The target is a DUF302 domain-containing protein from Planotetraspora, possibly a single domain of it.

Target sequence: MSDLEKRISAYGHAETVRRLEQEIGSRGATIYGRVDHAANAVSAGMRMPPTVVLIFGNPRGGTLIMQSAPAAAYDLPLRVLVREAGPEVLVEYRRPELLAAAFGLTAEAVAPLHVIDEIVLAATAPPSPEGRD

Starting antibody Fv, with heavy (HC) and light (LC) chains each numbered sequentially: VH: DVQLQESGPSLVKPSQTLSLTCSVTGDSMKTTRWSWIRKFPGNRLEYMGYVNSKDRISYNPSLKSRISITRDTSKNQYYLDLNSVTTEDTATYYCANRINMYWGQGTLVTVSA VL: DIVLTQSPATLSVTPGNSVSLSCRASQSIGGLLHWYQQKSHESPRLLIKYVVVKESGIPSRFSGSGSGTDFTLSINSVETEDFGMYFCQQGRTLFKTFGGGTKLEIK

Here is the predicted structure of the unmutated complex.
């Protein structure tokens, strides 16, 4: 069973990554890193579909969690995966409640991490033409 | 600190267009979503829509094609136009930063003959 | 279409007593439930986000709980400054909807 929440993006891979970066930045969060697996594969003489991981977070929320459960630093800050899967672009991320279960944290302690749900919704949802849904 | 201030007429006649301006200080419109929300006399809140940093819009379906939200980054302002108003559009109108949830003071607009 | 139903519509309380305000969603919204307070002649302000996360400066007497479809805002030992309207709001959809509100008033 997959531990990842999955959403199909209304946009192409590069545009989905750009939209995610905009949503992260608009909330004052920091992008700490970007791993481009497809580019890494090319550097090794290999090929794979576009696959990017964005690594981001807010230090205040993350620090509180790690003060309570230091080992949680292994799974922080937040990560979001954007990959092509045939004709679709998928955005995948770990649900905050799974972080809580893995490190013995309460739902309250990980509640601020639900910002990732809103970021991914905003980045993947189709445009809303004037005058309709 | 972000500050938002609504301006526009307090009285609009039925069938006219309600037009409001939100003036924004202390922040850039480049990275946020700027919304309009209204509160009806019965205290019901309605999210009307937003415009974002790429001039993309998103409107509440209940307003159909009556609503237009635009912005002018050179003036740090964004605008609400609501066409063909009726007395049911009487409400206090707020501009708000959707992401940070900063709200303006609100402006009461009465729609009456 | 997610409808939020708040109850009661009006809650009369003597200062010092504790109250609970209910918000029910028509379908699961997970932990994406936020609470706002609006005092007379003021703009709404965010109290609690993601069910339980209090905003800076919110007194300890406020707390939130719940999950899925049923959510509660609790105020322990209500103070005179707490009277006003309380709204819940869901963050599950792009067109975020508000509940109908609960008016907290002096008994």
């Amino acid at each position: 069973m997959s531990d990842l929440e999955k959403r199909i993006s209304a946009y192409g891979h590069a545009e989905t990554v750009r939209r995610l970066e905009q949503e992260i930045g608009s909330r004052g969060a920091t992008i700490y890193g970007r791993v481009d697996h497809a580019a890494n594969a090319v550097s090794a003489g290999m090929r794979m579909p576009p696959t990017v991981v964005l690594i981001f977070g807010n230090p205040r929320g993350g620090t509180l969690i790690m003060q309570s459960a230091p080992a949680a630093a292994y799974d922080l800050p937040l990560r979001v995966l954007v990959r092509e899967a045939g004709p679709e672009v998928l955005v995948e991320y770990r649900r905050p409640e799974l972080l809580a279960a893995a490190f013995g944290l309460t739902a309250e302690a990980v509640a601020p991490l639900h910002v990732i749900d809103e970021i991914v919704l905003a980045a993947t949802a189709p445009p809303s033409p004037e005058g309709r849904d | 600190d972000v500050q938002l201030q609504e301006s526009g007429p307090s009285l609009v006649k039925p069938s006219q267009t309600l037009s409001l301006t939100c003036s924004v200080t202390g922040d850039s419109m480049k990275t946020t979503r700027w919304s309009w929300i209204r509160k009806f006399p019965g205290n019901r809140l309605e999210y009307m829509g937003y415009v974002n940093s790429k001039d993309r819009i998103s409107y509440n379906p209940s307003l159909k094609s009556r609503i237009s939200i635009t912005r002018d980054t050179s003036k740090n302002q964004y605008y609400l136009d609501l066409n063909s108003v009726t007395t049911e559009d009487t409400a206090t109108y707020y501009c708000a930063n959707r992401i940070n949830m900063y709200w303006g003071q609100g402006t009461l607009v009465t729609v009456s003959a | 279409d997610i409808v939020l139903t708040q109850s009661p519509a009006t809650l009369s309380v003597t200062p010092g007593n504790s109250v609970s305000l209910s918000c029910r969603a028509s379908q699961s919204i997970g932990g994406l439930l936020h609470w706002y307070q609006q005092k007379s002649h003021e703009s709404p302000r965010l109290l609690i986000k993601y069910v339980v996360v209090k905003e800076s400066g919110i007194p300890s007497r406020f707390s939130g709980s719940g999950s899925g479809t049923d959510f509660t805002l609790s105020i322990n030992s209500v103070e005179t400054e707490d009277f006003g309207m309380y709204f819940c709001q869901q963050g599950r959809t792009l067109f975020k909807t508000f509940g109908g509100g609960t008016k907290l008033e002096i008994k």

All structures here are predicted, and every effect on binding is judged from those models rather than measured.

Trial 1, LC p.Gly91Arg, is predicted to be beneficial. The CDR-L3 glycine only grazes target Glu118 and Leu121, whereas arginine lies along Glu118 and forms a salt bridge with it. Pairing with this helical glutamate apparently outweighs the loss of its hydrogen bond to LC His34 and of the contact between HC Ile99 and target Arg27. This variant becomes the parent.

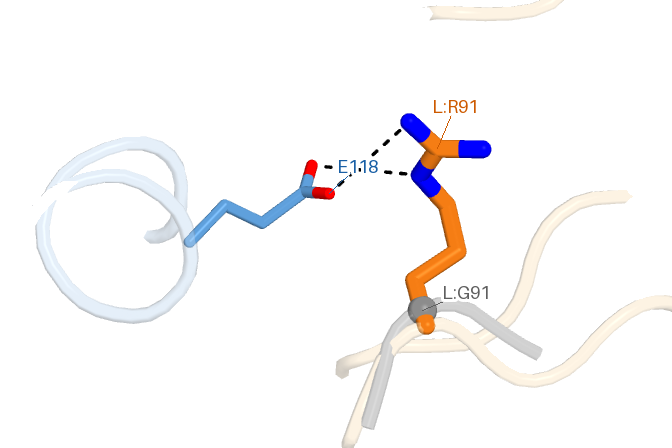
LC p.Gly91Arg beside target Glu118, with the old side chain gray, the new one orange and target residues blue. Only one of the repeated predictions is pictured each time, with dashes for its possible hydrogen bonds; the text follows the consensus of the predictions, so the two can differ.

Trial 2 makes HC p.Asn52Arg + p.Arg98Lys and is predicted to be neutral. In CDR-H2, the new arginine gains a salt bridge to target Asp133 but sits near the like-charged Arg19. In CDR-H3, lysine gives up both the bridge to target Glu23 and the unfavorable proximity to Arg27. Gains and losses may cancel, and the parent stays.

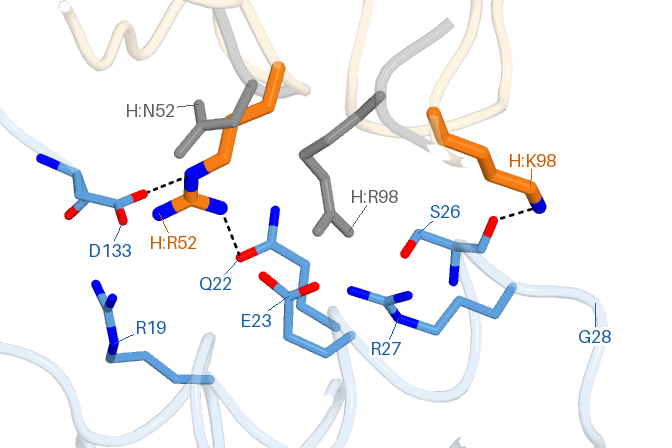
HC p.Asn52Arg + p.Arg98Lys with target Arg19, Glu23, Arg27 and Asp133.

In trial 3, HC p.Arg56Val + LC p.Tyr50Asp is predicted to be strongly deleterious. No reliable complex emerges, so only the old contacts can be read. HC Arg56 lies near target Arg19, a pairing that should cost little to lose. LC Tyr50, in CDR-L2, covers target Ala111, His114, Val115 and Glu118 and hydrogen-bonds to Glu118. Losing that ring and its hydroxyl is the likelier cause, though the edits are not separated.

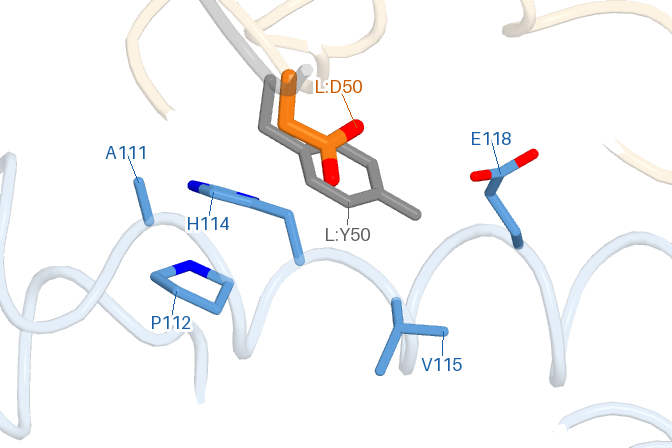
LC p.Tyr50Asp, laid onto the parent's pose, with target Ala111, His114, Val115 and Glu118.

Trial 4 is HC p.Arg98Tyr alone, and the prediction is neutral. Tyrosine gives up the salt bridge to target Glu23 and merely brushes Arg27 and Ala122, while LC Leu94 loses touch with target Leu121. The bridge may be worth little because the arginine making it also lies close to Arg27. The edit is not kept.

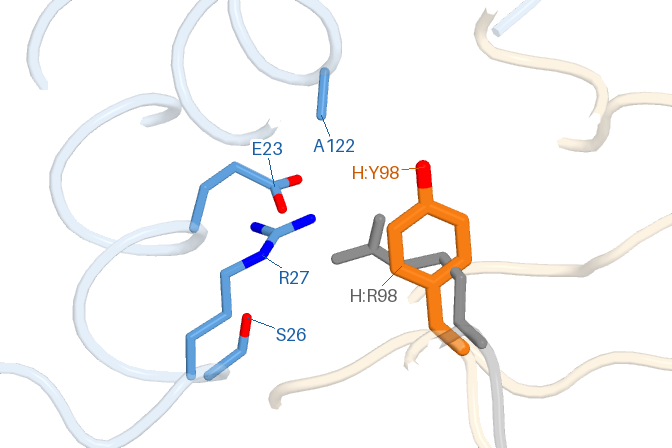
HC p.Arg98Tyr with target Glu23, Ser26, Arg27 and Ala122.

HC p.Tyr59Gly + LC p.Tyr50Leu, trial 5, is predicted to be deleterious. HC Tyr59 has only a faint contact with target Ser128 to lose. LC Leu50 rests against target Pro112 and Val115 but leaves His114 and cannot hydrogen-bond to Glu118. The binder shifts, bringing HC Ile99 against target Ser26 and Arg27 and taking LC Leu32 off Asp117. Hydrophobic bulk alone seems an incomplete substitute for LC Tyr50.

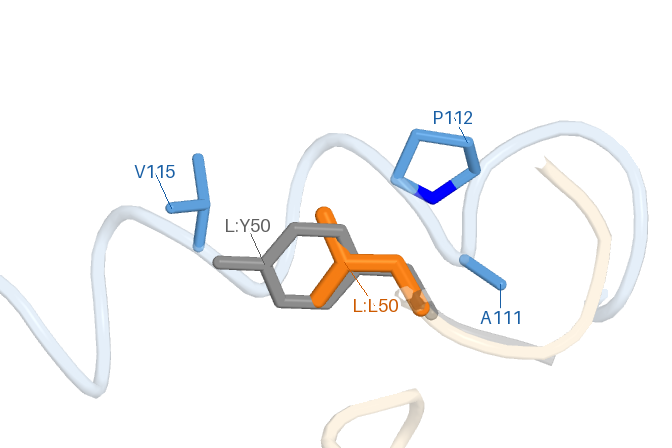
LC p.Tyr50Leu, with the parent laid onto the new pose, beside target Ala111, Pro112 and Val115.

For trial 6, HC p.Ile57Gln + LC p.Val52Leu, the predicted effect is beneficial. HC residue 57 skims the target's C-terminal tail both before and after. In CDR-L2, valine reaches only target Glu108, while the longer leucine also covers Ala107 and Ala111, small helical residues that suit a nonpolar partner. HC Ile99 also regains target Arg27. The leucine is the more plausible contributor, and both edits are carried forward.

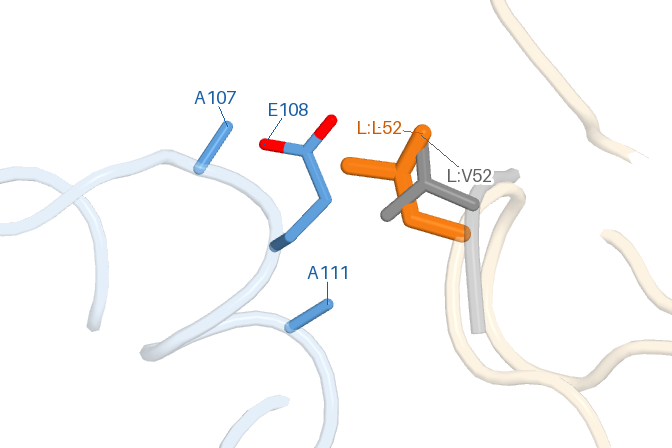
LC p.Val52Leu with target Ala107, Glu108 and Ala111.

Trial 7 combines LC p.Leu52Lys + p.Arg91Ser + p.Thr93Ala and is predicted to be highly deleterious. The model cannot place this binder with confidence. Serine removes the LC Arg91 salt bridge to target Glu118, and lysine brings a charge to where leucine covers target Ala107 and Ala111. Either could account for the result, more readily than the loss of LC Thr93, which hardly reaches target Leu121.

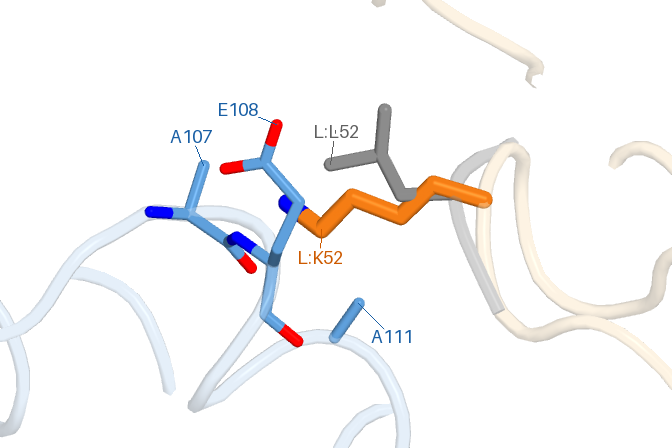
LC p.Leu52Lys, laid onto the parent's pose, with target Ala107, Glu108 and Ala111.

A strongly deleterious effect is predicted for trial 8, LC p.Tyr50Met + p.Leu94Phe. The binding mode becomes uncertain. Methionine lacks the flat ring and the hydroxyl that LC Tyr50 presents to target His114, Val115 and Glu118. In CDR-L3, phenylalanine may fit poorly where leucine meets target Leu121, Ala122 and Ala125. The blame cannot be divided between them.

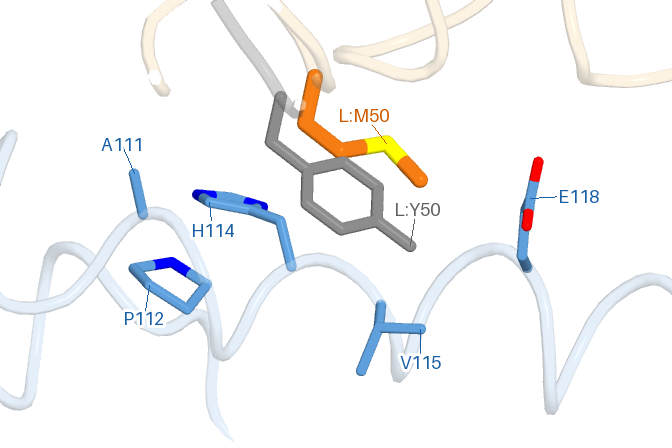
LC p.Tyr50Met with target Ala111, His114, Val115 and Glu118.

Trial 9, HC p.Lys54Gly + LC p.Leu52Val + LC p.Arg92Tyr, is predicted to be deleterious. Glycine in CDR-H2 gives up the lysine's contact with target Gln22, and valine retreats to target Glu108, uncovering Ala107 and Ala111. LC residue 92 stays at the fringe of target Leu121. This agrees with a preference for leucine at LC 52, without isolating it.

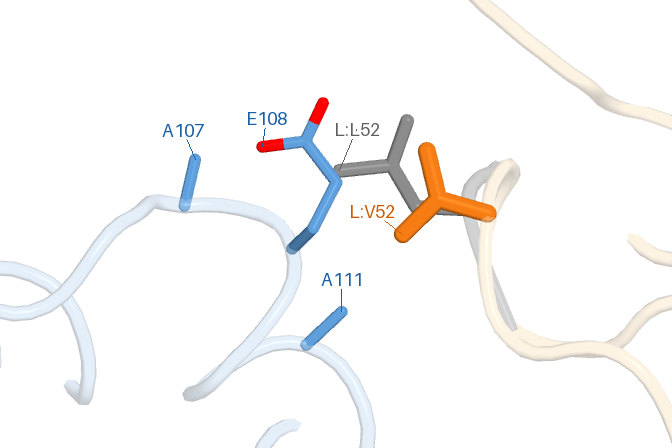
LC p.Leu52Val with target Ala107, Glu108 and Ala111.

With HC p.Arg56Lys + HC p.Ser58Arg + LC p.Tyr50Arg, trial 10 is predicted to be severely deleterious. No dependable arrangement is found. In this parent, HC Arg56 forms a salt bridge to target Glu15 and touches Asp133, while HC Ser58 only grazes Ser128. Arginine at LC 50 could in principle pair with target Glu118, so the result hints that the tyrosine's shape matters more than charge, although the HC edits may contribute.

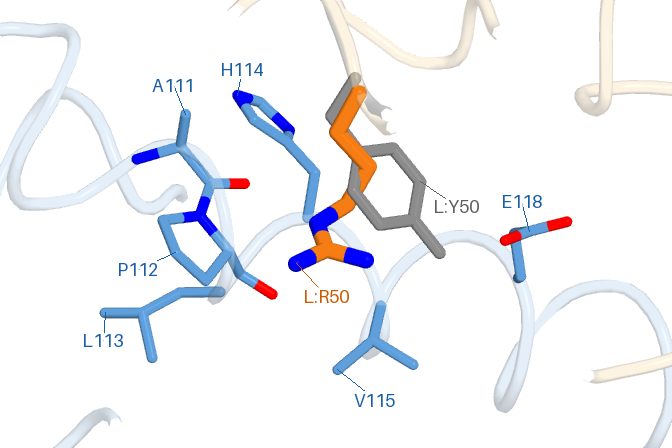
LC p.Tyr50Arg, laid onto the parent's pose, with target His114, Val115 and Glu118.

Trial 11 introduces HC p.Tyr59Lys + LC p.Thr93Val + LC p.Leu94Met, predicted to be strongly deleterious. The first two positions remain marginal to the interface. Methionine keeps target Leu121 and Ala122 but trades Ala125 for Asp133. The binder moves, and LC Leu52 comes off target Ala107. These modest changes do not explain so large a drop.

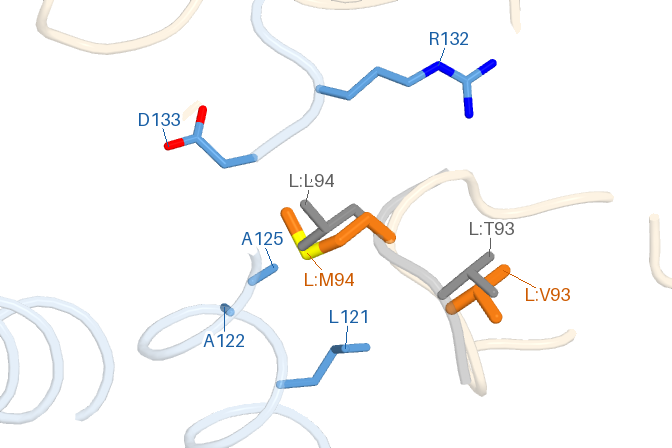
LC p.Thr93Val + p.Leu94Met with target Leu121, Ala122, Ala125 and Asp133.

Trial 12, HC p.Gln57Ala + LC p.Gly31Ala, is predicted to be beneficial. HC residue 57 still makes only glancing contact with the target's tail. In CDR-L1, alanine adds a methyl group against target His114, where glycine has no lasting contact. That small addition may explain the gain, though neither edit is tested alone. Both enter the parent.

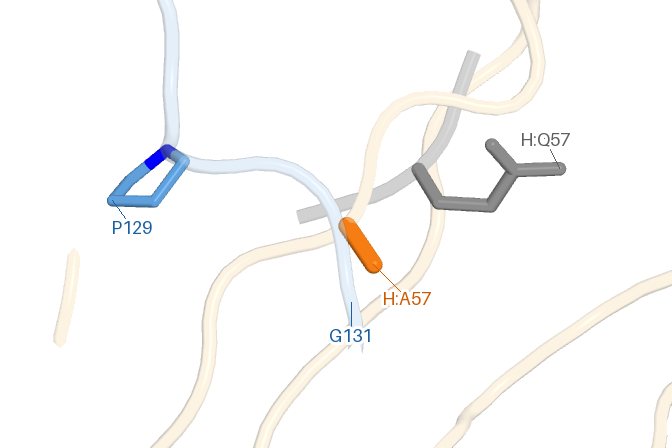
HC p.Gln57Ala with target Pro129 and Gly131.

The prediction for trial 13, LC p.Tyr50Ser + p.Leu94Ile, is strongly deleterious. No trustworthy complex is modelled. Serine retains a hydroxyl but is probably too short to reach target Glu118 or cover His114 and Val115. Isoleucine branches closer to the backbone than leucine, which could also disturb the fit against target Ala122 and Ala125.

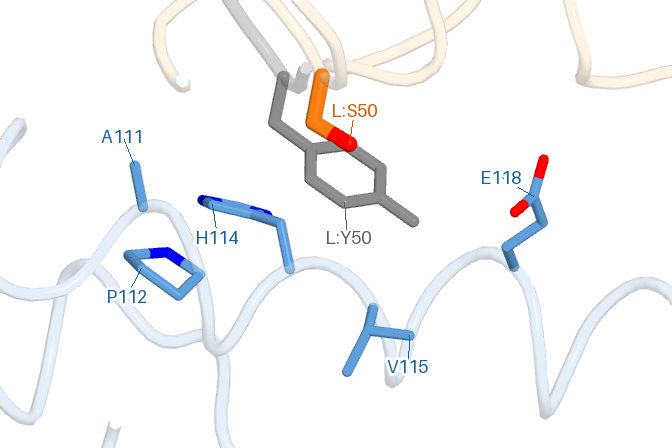
LC p.Tyr50Ser with target His114, Val115 and Glu118.

In trial 14, HC p.Arg33Tyr + HC p.Ser58Lys + LC p.Leu52Trp is predicted to be deleterious. The CDR-H1 tyrosine replaces a salt bridge to target Glu23 with hydrogen bonds to Gln22 and Glu23, and leans on Ser26. The lysine pairs with target Asp133 and hydrogen-bonds to the backbone of Ala125 and Pro126, but approaches Arg19. Tryptophan covers the same residues as leucine. Meanwhile LC Lys96 loses its bridge to target Glu118, and LC Leu94 leaves Ala125. These losses may outweigh the many new contacts.

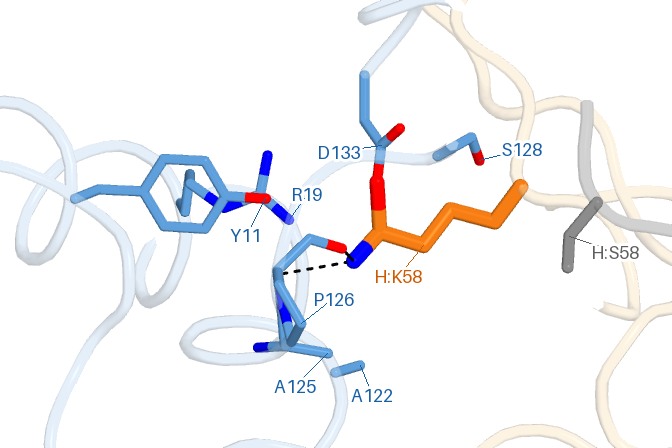
HC p.Ser58Lys with target Arg19, Ala125, Pro126 and Asp133.

Trial 15 brings together HC p.Arg33Ser + HC p.Arg98Tyr + LC p.Lys96Arg and is predicted to be beneficial. The binder settles into a shifted position. HC Ser33 hydrogen-bonds to target Ser26, giving up the Glu23 bridge and the like-charge approach to Arg19. HC Arg98 has no stable contact in this parent, whereas tyrosine hydrogen-bonds to target Glu23 and lies against Ser26 and Arg27. LC Arg96 preserves the bridge to target Glu118, though near Arg27, and LC Leu94 leaves Ala125. The same tyrosine is neutral in trial 4, so its value may depend on its neighbors, perhaps on room freed by the serine. All three edits are carried forward.

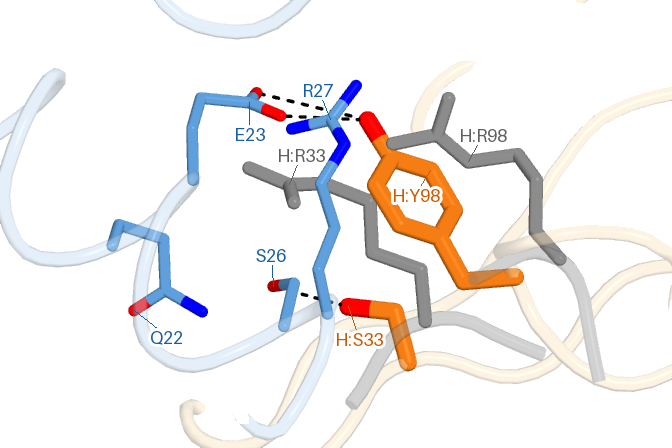
HC p.Arg33Ser + p.Arg98Tyr, with the parent laid onto the new pose, beside target Glu23, Ser26 and Arg27.

Trial 16, HC p.Arg56Gln + p.Ile99Trp, is predicted to be strongly deleterious. Glutamine gains a hydrogen bond to target Arg19, and the CDR-H3 tryptophan extends from target Arg27 to Glu118. However, HC Tyr98 loses both its hydrogen bond to target Glu23 and its contact with Ser26. The large indole may be displacing its neighbor.

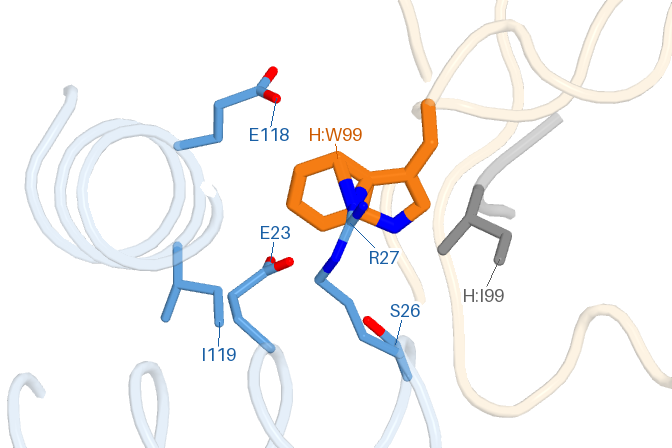
HC p.Ile99Trp with target Glu23, Ser26, Arg27 and Glu118.

For trial 17, HC p.Tyr59Phe + LC p.Ala31Tyr, a neutral effect is predicted. HC residue 59 remains peripheral, and the LC tyrosine meets target His114 just as alanine does. New contacts of HC Arg56 with target Asp133 and LC Leu32 with His114 bring no evident benefit, so the parent is retained.

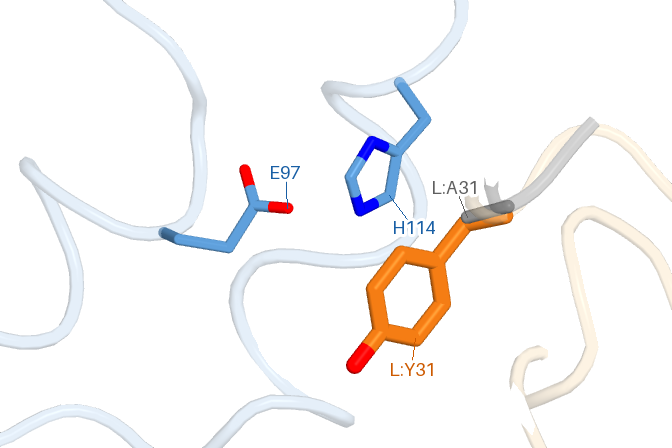
LC p.Ala31Tyr with target Glu97 and His114.

The best design is that of trial 15, predicted to be far better than the start and to have a confidently modelled interface. It carries HC p.Arg33Ser + p.Ile57Ala + p.Arg98Tyr and LC p.Gly31Ala + p.Val52Leu + p.Gly91Arg + p.Lys96Arg.

Final sequence: VH: DVQLQESGPSLVKPSQTLSLTCSVTGDSMKTTSWSWIRKFPGNRLEYMGYVNSKDRASYNPSLKSRISITRDTSKNQYYLDLNSVTTEDTATYYCANYINMYWGQGTLVTVSA VL: DIVLTQSPATLSVTPGNSVSLSCRASQSIGALLHWYQQKSHESPRLLIKYVLVKESGIPSRFSGSGSGTDFTLSINSVETEDFGMYFCQQRRTLFRTFGGGTKLEIK

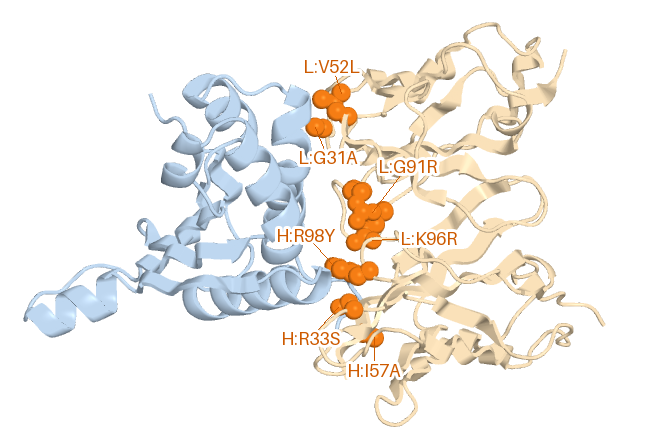
The final complex, with the target pale blue, the binder pale orange and side chains that differ from the start as orange spheres.

The predictions favor a light chain built around target Glu118, with salt bridges from LC Arg91 and Arg96 and a hydrogen bond from LC Tyr50, whose ring also covers target Ala111, His114 and Val115. Nonpolar side chains suit the rest of this helical face: LC Leu52 at target Ala107 and Glu108, LC Val53 at Ala111 and Pro112, LC Ala31 at His114, LC Leu32 at Asp117 and LC Leu94 at Ala122. On the target helix spanning Gln22 to Arg27, they favor uncharged partners: HC Ser53, Ser33 and Tyr98 for hydrogen bonds, and HC Ile99 against Arg27.

The predictions argue against replacing LC Tyr50 or Leu94, since every variant that does so fares worse, although always with other edits present. Tryptophan at HC 99 or LC 52 warrants similar caution. Adding positive charge to CDR-H2 to reach target Asp133 brings no predicted gain, possibly because target Arg19 lies so close.